The target is a bacterial helix-turn-helix transcriptional regulator.

Target sequence: MQQGHAELQARVVLAQNMRLLRAERSLSQEALADLAGLHRTYIGAIERGERNLSIDNVERIAIALGVHITRLFQETQTPEQKP

Starting nanobody: QVQLVESGGGSVQAGGSLRLSCAASGNTSGIRSVGWFRQAPGKEREGVAALILKSGKAYYADSVKGRFTVSLDNAKNTVYLQMNSLKPEDTALYYCAAFERDSGGYGYYGNGKIYWGQGTQVTVSA

This is the structural model for those sequences.
Amino acid sequence: MQQGHAELQARVVLAQNMRLLRAERSLSQEALADLAGLHRTYIGAIERGERNLSIDNVERIAIALGVHITRLFQETQTPEQKP
Amino acid sequence: QVQLVESGGGSVQAGGSLRLSCAASGNTSGIRSVGWFRQAPGKEREGVAALILKSGKAYYADSVKGRFTVSLDNAKNTVYLQMNSLKPEDTALYYCAAFERDSGGYGYYGNGKIYWGQGTQVTVSA
């Protein structure tokens, strides 16, 4: 918490939506990485909020998930409590 | 370069079947996966099925599970989408896309290309 006080909200929203969209499609992180042509560890780091990624990679992930890029940043009003 | 050509679209009555083909040409050695997408008039494009080429594992949107099946014919460099029990809401322009693997190694991510076909129309009458 203290070291992450200035966390970027876009990373949090992206991570949450990626997890949700993967779950809806029964995709593991490895499967999403394979579909997108990316490394599994890269997907994992994004979903932990640990990665600064290019807009091109965001779009690539959206296409691999089969959604419009705006779905990755759809604002949720109730982020899950710490799961 | 990879080129994709879809075929097999057409008009069919509800309950009918169609098989779409996505034929690939060019250097396909770097392709990791193929996805099927559709776009109906006035709607955003959505993914309906995907296949990871190396493992053969397939994934489906909930709206098509149990009705659509994706498969690969390696000898013909062709991915198929078998569509059964078609419904009017399946009416759309269907595209395939091929995902090239990240070739930049550990210093680069996502520099592989995504190749798209031109699409084939599927129309399902009530």
């Amino acid at each position: 918490m203290q070291q992450g006080h200035a966390e970027l909200q876009a990373r949090v929203v992206l991570a949450q939506n990626m997890r949700l969209l993967r779950a809806e499609r029964s995709l593991s992180q490895e499967a999403l990485a394979d579909l997108a042509g990316l490394h599994r560890t890269y997907i994992g780091a994004i979903e932990r909020g640990e990665r600064n990624l290019s807009i091109d990679n965001v779009e690539r992930i959206a296409i691999a998930l089969g959604v419009h890029i705006t779905r990755l940043f759809q604002e949720t009003q109730t982020p899950e409590q710490k799961p | 370069q990879v080129q994709l050509v879809e075929s097999g679209g057409g008009s069919v009555q509800a309950g009918g079947s169609l098989r779409l083909s996505c034929a690939a040409s060019g250097n396909t050695s770097g392709i990791r996966s193929v996805g099927w997408f559709r776009q109906a008039p006035g709607k955003e494009r959505e993914g309906v099925a995907a296949l990871i080429l190396k493992s053969g594992k397939a994934y489906y949107a909930d709206s098509v599970k149990g009705r659509f099946t994706v498969s690969l014919d390696n000898a013909k460099n062709t991915v198929y989408l078998q569509m059964n029990s078609l419904k009017p809401e399946d009416t759309a322009l269907y595209y395939c896309a091929a995902f090239e693997r990240d070739s930049g190694g550990y210093g680069y991510y996502g520099n592989g290309k995504i190749y798209w076909g031109q699409g084939t129309q599927v129309t399902v009458s009530a």

Every structure and change in binding described here is computed, not measured.

## Mutant 1

Q: What does Gly112Trp do in the binder's CDR3 loop?

A: Computed binding drops sharply. The Gly112 backbone hydrogen-bonds to target Arg60, whereas the mutant has no reliable placement on the target. This spot may need glycine's small size or flexibility.

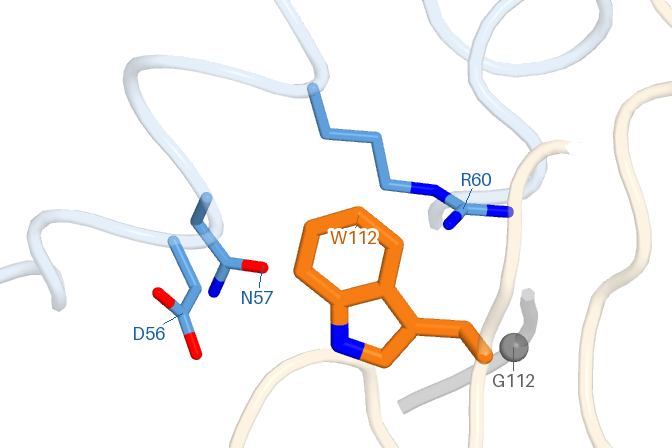
Gly112Trp overlaid on the earlier pose near target Asp56, Asn57 and Arg60, with the old residue gray, the new orange and the target blue. Here and below, any dashes link polar atoms that lie close in one sampled model; the text follows the consensus of the predictions, so the two can differ.

## Mutant 2

Q: How does the starting design respond to Arg101Tyr in CDR3?

A: The modelled interaction gets stronger, making this the best design so far. Arginine only grazes target Gly37, while tyrosine rests against Gly37 and Leu38. A flat ring probably suits this target loop better than a flexible, charged chain, although binder Ala50 loosens from target Leu35.

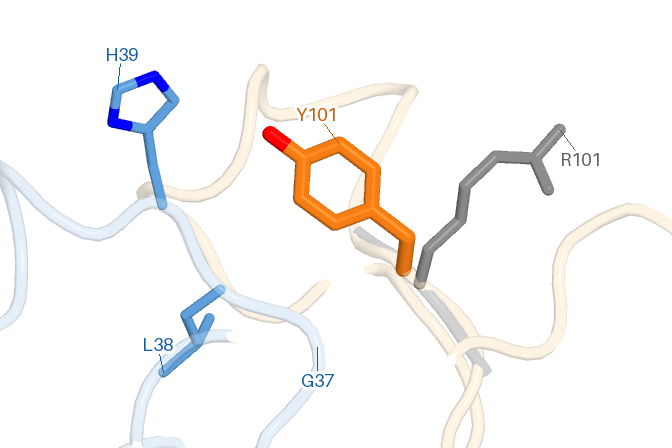
Arg101Tyr beside target Gly37, Leu38 and His39.

## Mutant 3

Q: What about adding Ser33Asp in CDR1 and Phe99Tyr in CDR3?

A: The pair is expected to hurt badly. Ser33 hydrogen-bonds to the backbone of target Leu35, and Phe99 sits among target Leu35, Ala36, Ile63 and Ala64. Extra polarity at this greasy patch may be why no convincing complex emerges, but neither substitution is isolated here.

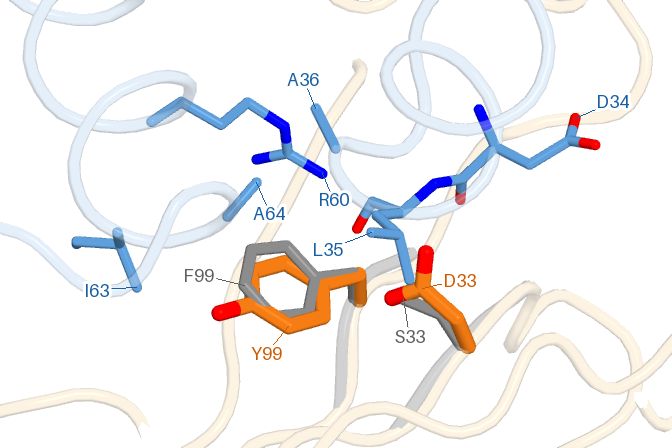
Ser33Asp and Phe99Tyr overlaid on the earlier pose near target Leu35, Ala36 and Ile63.

## Mutant 4

Q: Does Lys113Val in CDR3 make a difference?

A: The predicted effect is strongly negative. Lys113 only brushes target Arg60, so contacts do not explain why the binder's placement becomes uncertain. Branched valine might distort the loop.

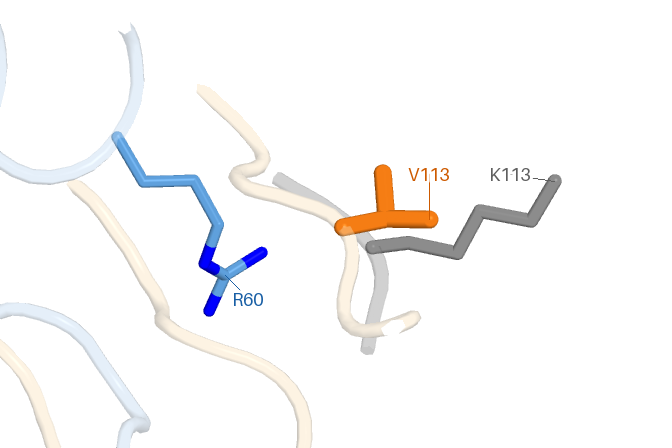
Lys113Val beside target Arg60.

## Mutant 5

Q: What happens with Ile52Leu and Tyr59Phe in CDR2, plus Tyr109Phe in CDR3?

A: Computed binding falls steeply. Ile52 lies against target Ala31, Asp34 and Leu35, Tyr59 meets target Leu27, and Tyr109 skims target Asn57. Moving one branch and removing two hydroxyls leaves no dependable pose, with no clear culprit.

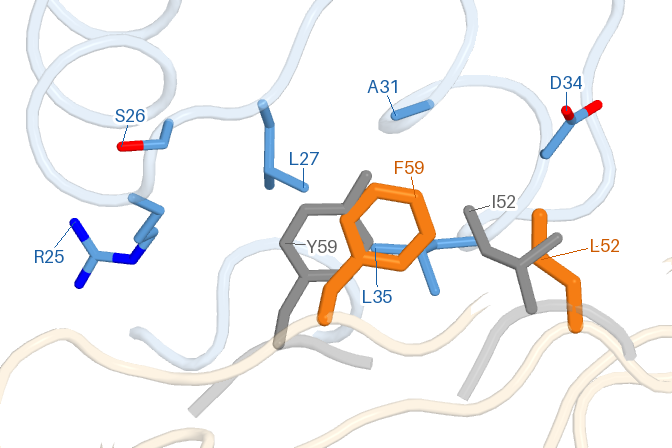
Ile52Leu and Tyr59Phe near target Leu27, Ala31, Asp34 and Leu35.

## Mutant 6

Q: How does Phe99Leu fare in CDR3?

A: It is predicted to boost binding, and joins Tyr101 in the best design so far. Leucine keeps contact with target Ala36 and Ile63 but gives up Leu35 and Ala64. Contacts alone do not explain the gain; perhaps a smaller hydrophobic group fits more easily between these helices.

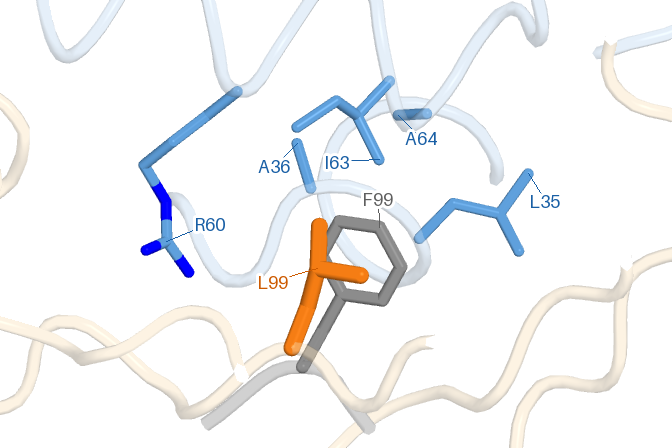
Phe99Leu among target Leu35, Ala36, Ile63 and Ala64.

## Mutant 7

Q: What comes of pairing Ile52Arg with Gly112Tyr?

A: The modelled interaction gets much weaker, and the pose becomes unreliable. Arginine brings charge to where Ile52 meets target Ala31 and Leu35, while tyrosine adds bulk beside target Arg60. Either could be responsible.

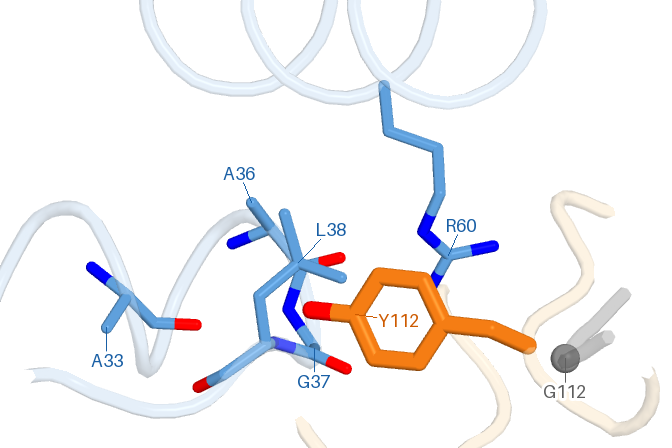
Gly112Tyr overlaid on the earlier pose, with target Ala36, Gly37, Leu38 and Arg60.

## Mutant 8

Q: What if CDR3 takes Tyr106His, Gly110Ser and Lys113Trp together?

A: They are predicted to diminish binding greatly. The original residues make only glancing contact with target His39, Asn57 and Arg60, respectively, yet the mutant cannot be placed with confidence. Altered loop shape is one possible reason.

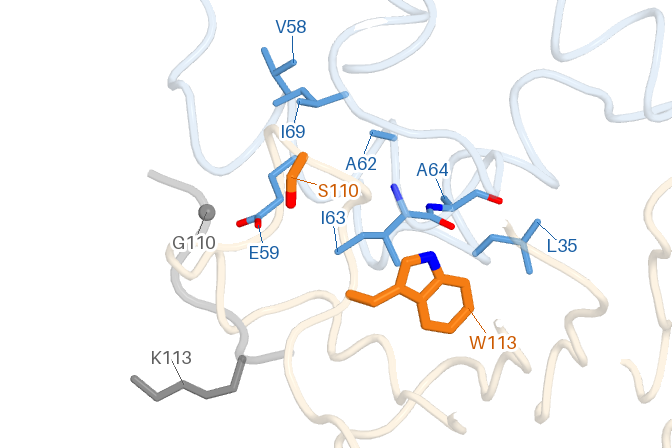
Gly110Ser and Lys113Trp overlaid on the earlier pose, with target Glu59, Ala62 and Ile63.

## Mutant 9

Q: Where do Ser33Tyr, Tyr106Phe and Ile114Tyr lead?

A: Computed binding goes far down, and the binder sits differently. Tyr33 hydrogen-bonds to the target backbone at Arg25 instead of Leu35. Position 114 leaves target Arg60 and Ile63 for Arg25, and Phe106 finds no consistent partner. The new tyrosines may be too large for the earlier arrangement.

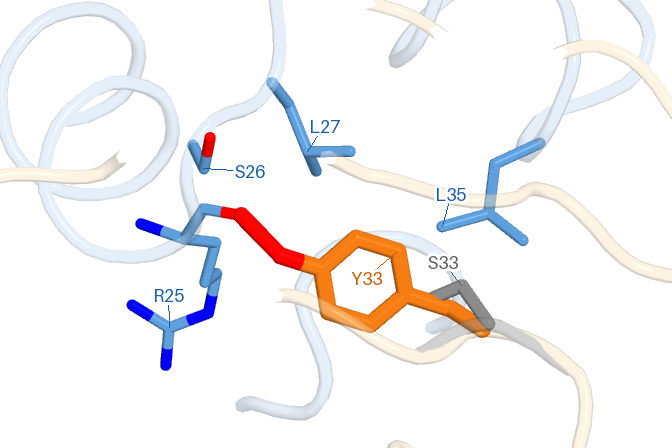
Ser33Tyr near target Arg25, Leu27 and Leu35, with the old binder overlaid on the new pose.

## Mutant 10

Q: What do Arg32Lys, Tyr59Leu and Asp102Asn do, one in each CDR?

A: The predicted effect is positive, and all three are carried forward. The pose shifts, with position 32 trading its salt bridge to target Asp34 for contact with Gly37. Leu59 reaches target Leu35 as well as Leu27, and Leu99 gains target Ala64. Asn102 keeps the backbone hydrogen bond to target Gly37, adds a hydrogen bond to Asn57 and leans against Arg60. Its amide can both donate and accept hydrogen bonds, which may help, but the credit belongs to the trio.

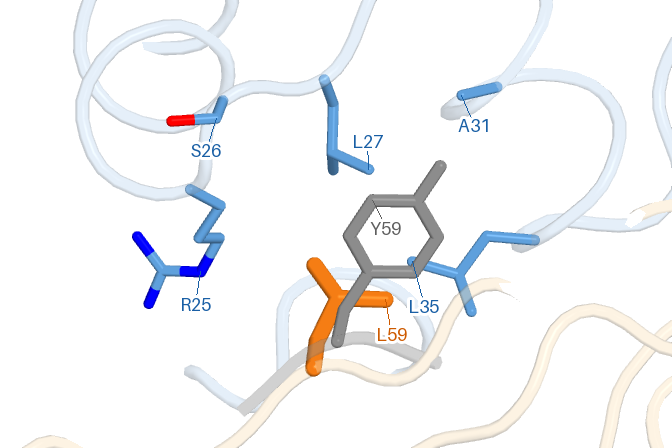
Tyr59Leu near target Leu27, Ala31 and Leu35.

## Mutant 11

Q: How about Lys32Leu, Asn102Asp and Gly105Tyr?

A: The modelled interaction weakens considerably. Leu32 hardly reaches target Gly37, and Asp102 retains only its backbone bond to that residue. Tyr105 just grazes target Arg51, while Leu99 loses target Ala64. The lost contacts from position 102 to target Asn57 and Arg60 may contribute.

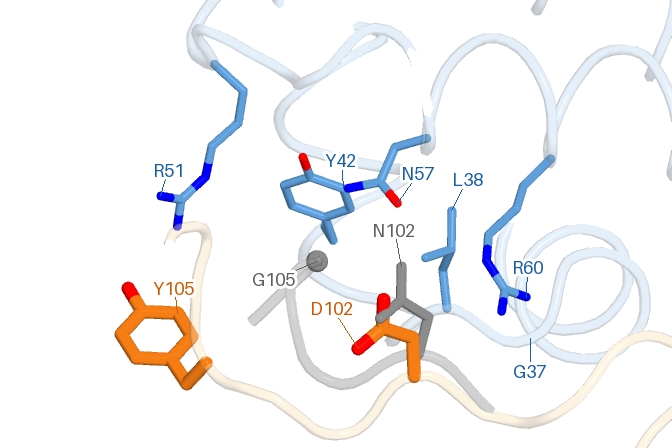
Asn102Asp and Gly105Tyr with target Gly37, Arg51, Asn57 and Arg60.

## Mutant 12

Q: What is the effect of Ala50Tyr in CDR2?

A: It is expected to hurt substantially. Alanine scarcely meets target Leu35, whereas tyrosine presses against Leu35 and Ala64 and hydrogen-bonds to the Gly66 backbone. Binder Leu99, however, loses target Ala64, so the ring may win its contacts by crowding its neighbors.

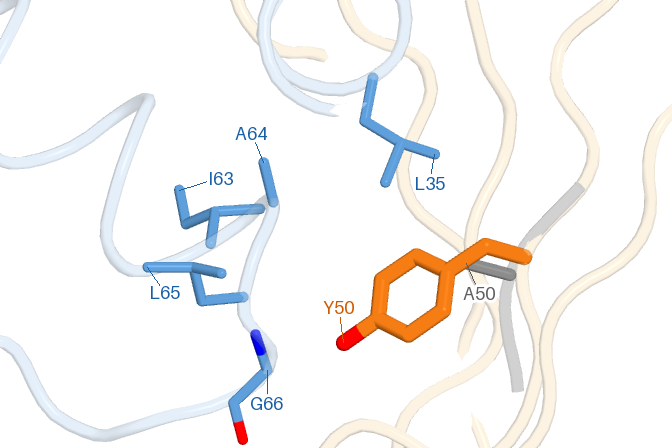
Ala50Tyr beside target Leu35, Ala64 and Gly66.

## Mutant 13

Q: And if Lys32Leu and Asn102Asp come with Leu59Tyr?

A: Computed binding declines sharply. Tyr59 adds target Ala31 and Asp102 forms a salt bridge with target Arg60, but the hydrogen bond to Asn57 disappears. Leu32 makes only faint contact, and Ile52, Leu99 and Tyr101 all lose some packing. The overlap with mutant 11 suggests Leu32, Asp102 or both are involved.

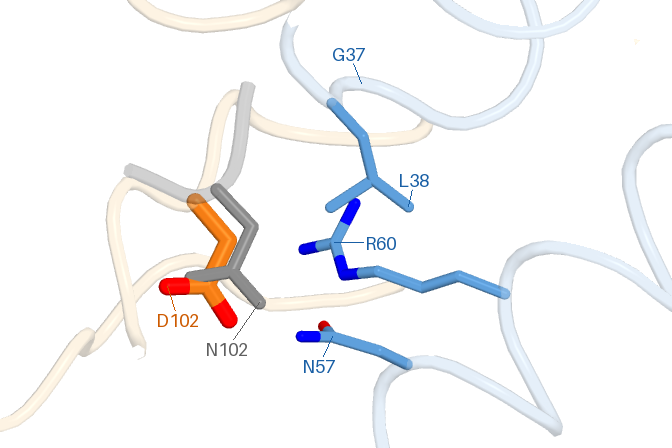
Asn102Asp near target Gly37, Leu38, Asn57 and Arg60.

## Mutant 14

Q: What follows from Ala50Tyr, Gly112Pro and Ile114Lys?

A: The predicted effect is heavily negative, with no trustworthy pose. Tyr50 is already unfavorable alone. Proline also restricts the backbone that bonds to target Arg60, and lysine puts positive charge beside that arginine, so each could contribute.

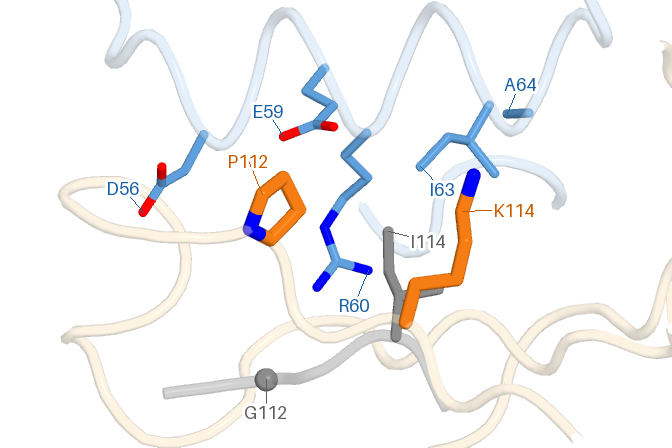
Gly112Pro and Ile114Lys overlaid on the earlier pose near target Glu59, Arg60 and Ile63.

## Mutant 15

Q: How do Leu59Trp and Gly104Asp play out?

A: Computed binding goes up, and both enter the best design so far. Trp59 spreads across target Arg25, Leu27, Leu65 and Gly66 and hydrogen-bonds to the Ala64 backbone. Binder Lys57 and Gly105 gain hydrogen bonds to the target backbone at Ser26 and His39, and Phe37 reaches target Gly66, though Leu99 and Asn102 lose some packing. Asp104 has no steady partner, so tryptophan seems the likelier cause, but neither is tested alone.

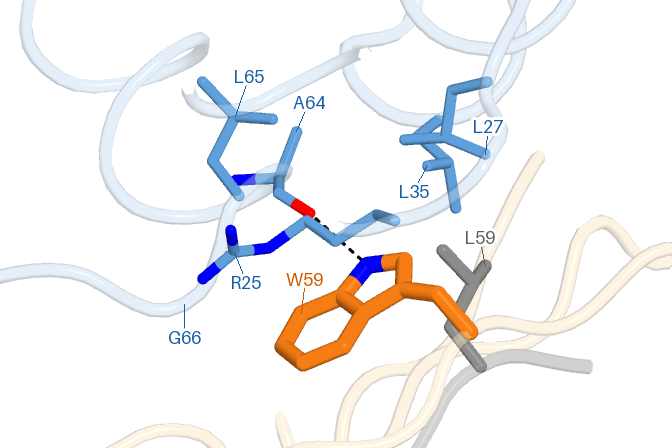
Leu59Trp among target Arg25, Leu27, Ala64, Leu65 and Gly66.

## Mutant 16

Q: What does Ser33Asp do by itself?

A: It is predicted to diminish binding severely, leaving the pose unresolved. Serine's hydroxyl probably donates its hydrogen bond to the backbone carbonyl of target Leu35, which charged aspartate cannot do. This could also explain mutant 3, so Phe99Tyr remains an open question.

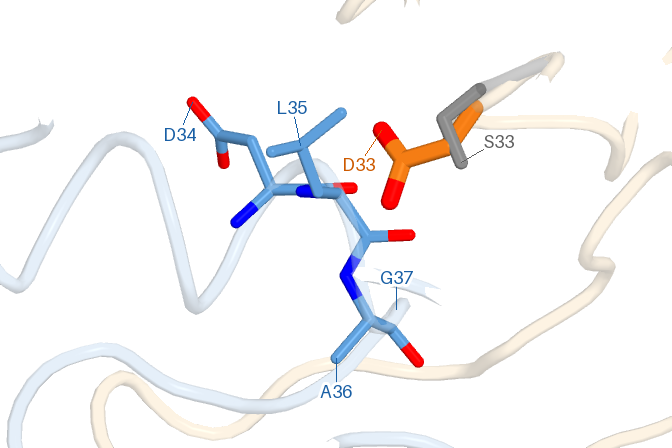
Ser33Asp overlaid on the earlier pose near target Asp34, Leu35 and Ala36.

## What the predictions favor

The best design overall is mutant 15, with far stronger predicted binding than the start. It carries Arg32Lys, Tyr59Trp, Phe99Leu, Arg101Tyr, Asp102Asn and Gly104Asp.

Final sequence: QVQLVESGGGSVQAGGSLRLSCAASGNTSGIKSVGWFRQAPGKEREGVAALILKSGKAWYADSVKGRFTVSLDNAKNTVYLQMNSLKPEDTALYYCAALEYNSDGYGYYGNGKIYWGQGTQVTVSA

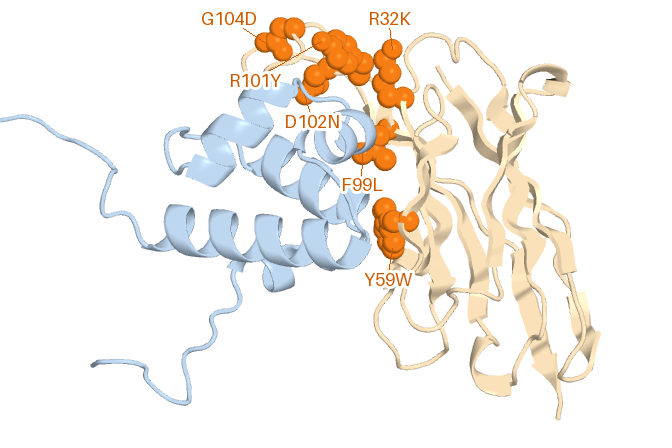
The final complex, with the target pale blue, the binder pale orange and changed side chains as orange spheres.

The predictions favor hydrophobic cover for the target helices around Leu35 and Ile63, supplied by binder Ile52, Leu99 and Ile114 and framework Phe37 and Trp116. Aromatic rings suit binder positions 101 and, apparently, 59. Polar anchors include small, neutral Ser33 and the backbones of binder Gly47, Glu100, Asn102, Gly105 and Gly112. An amide at 102 and a positive charge at 32 also look favorable, though only combined substitutions support them.

The models argue against aspartate at 33, tyrosine at 50, valine at 113 and bulk in place of Gly112. Fit appears to matter more than added contacts: a smaller residue at 99 raises computed binding, while a larger one at 50 touches more of the target and lowers it.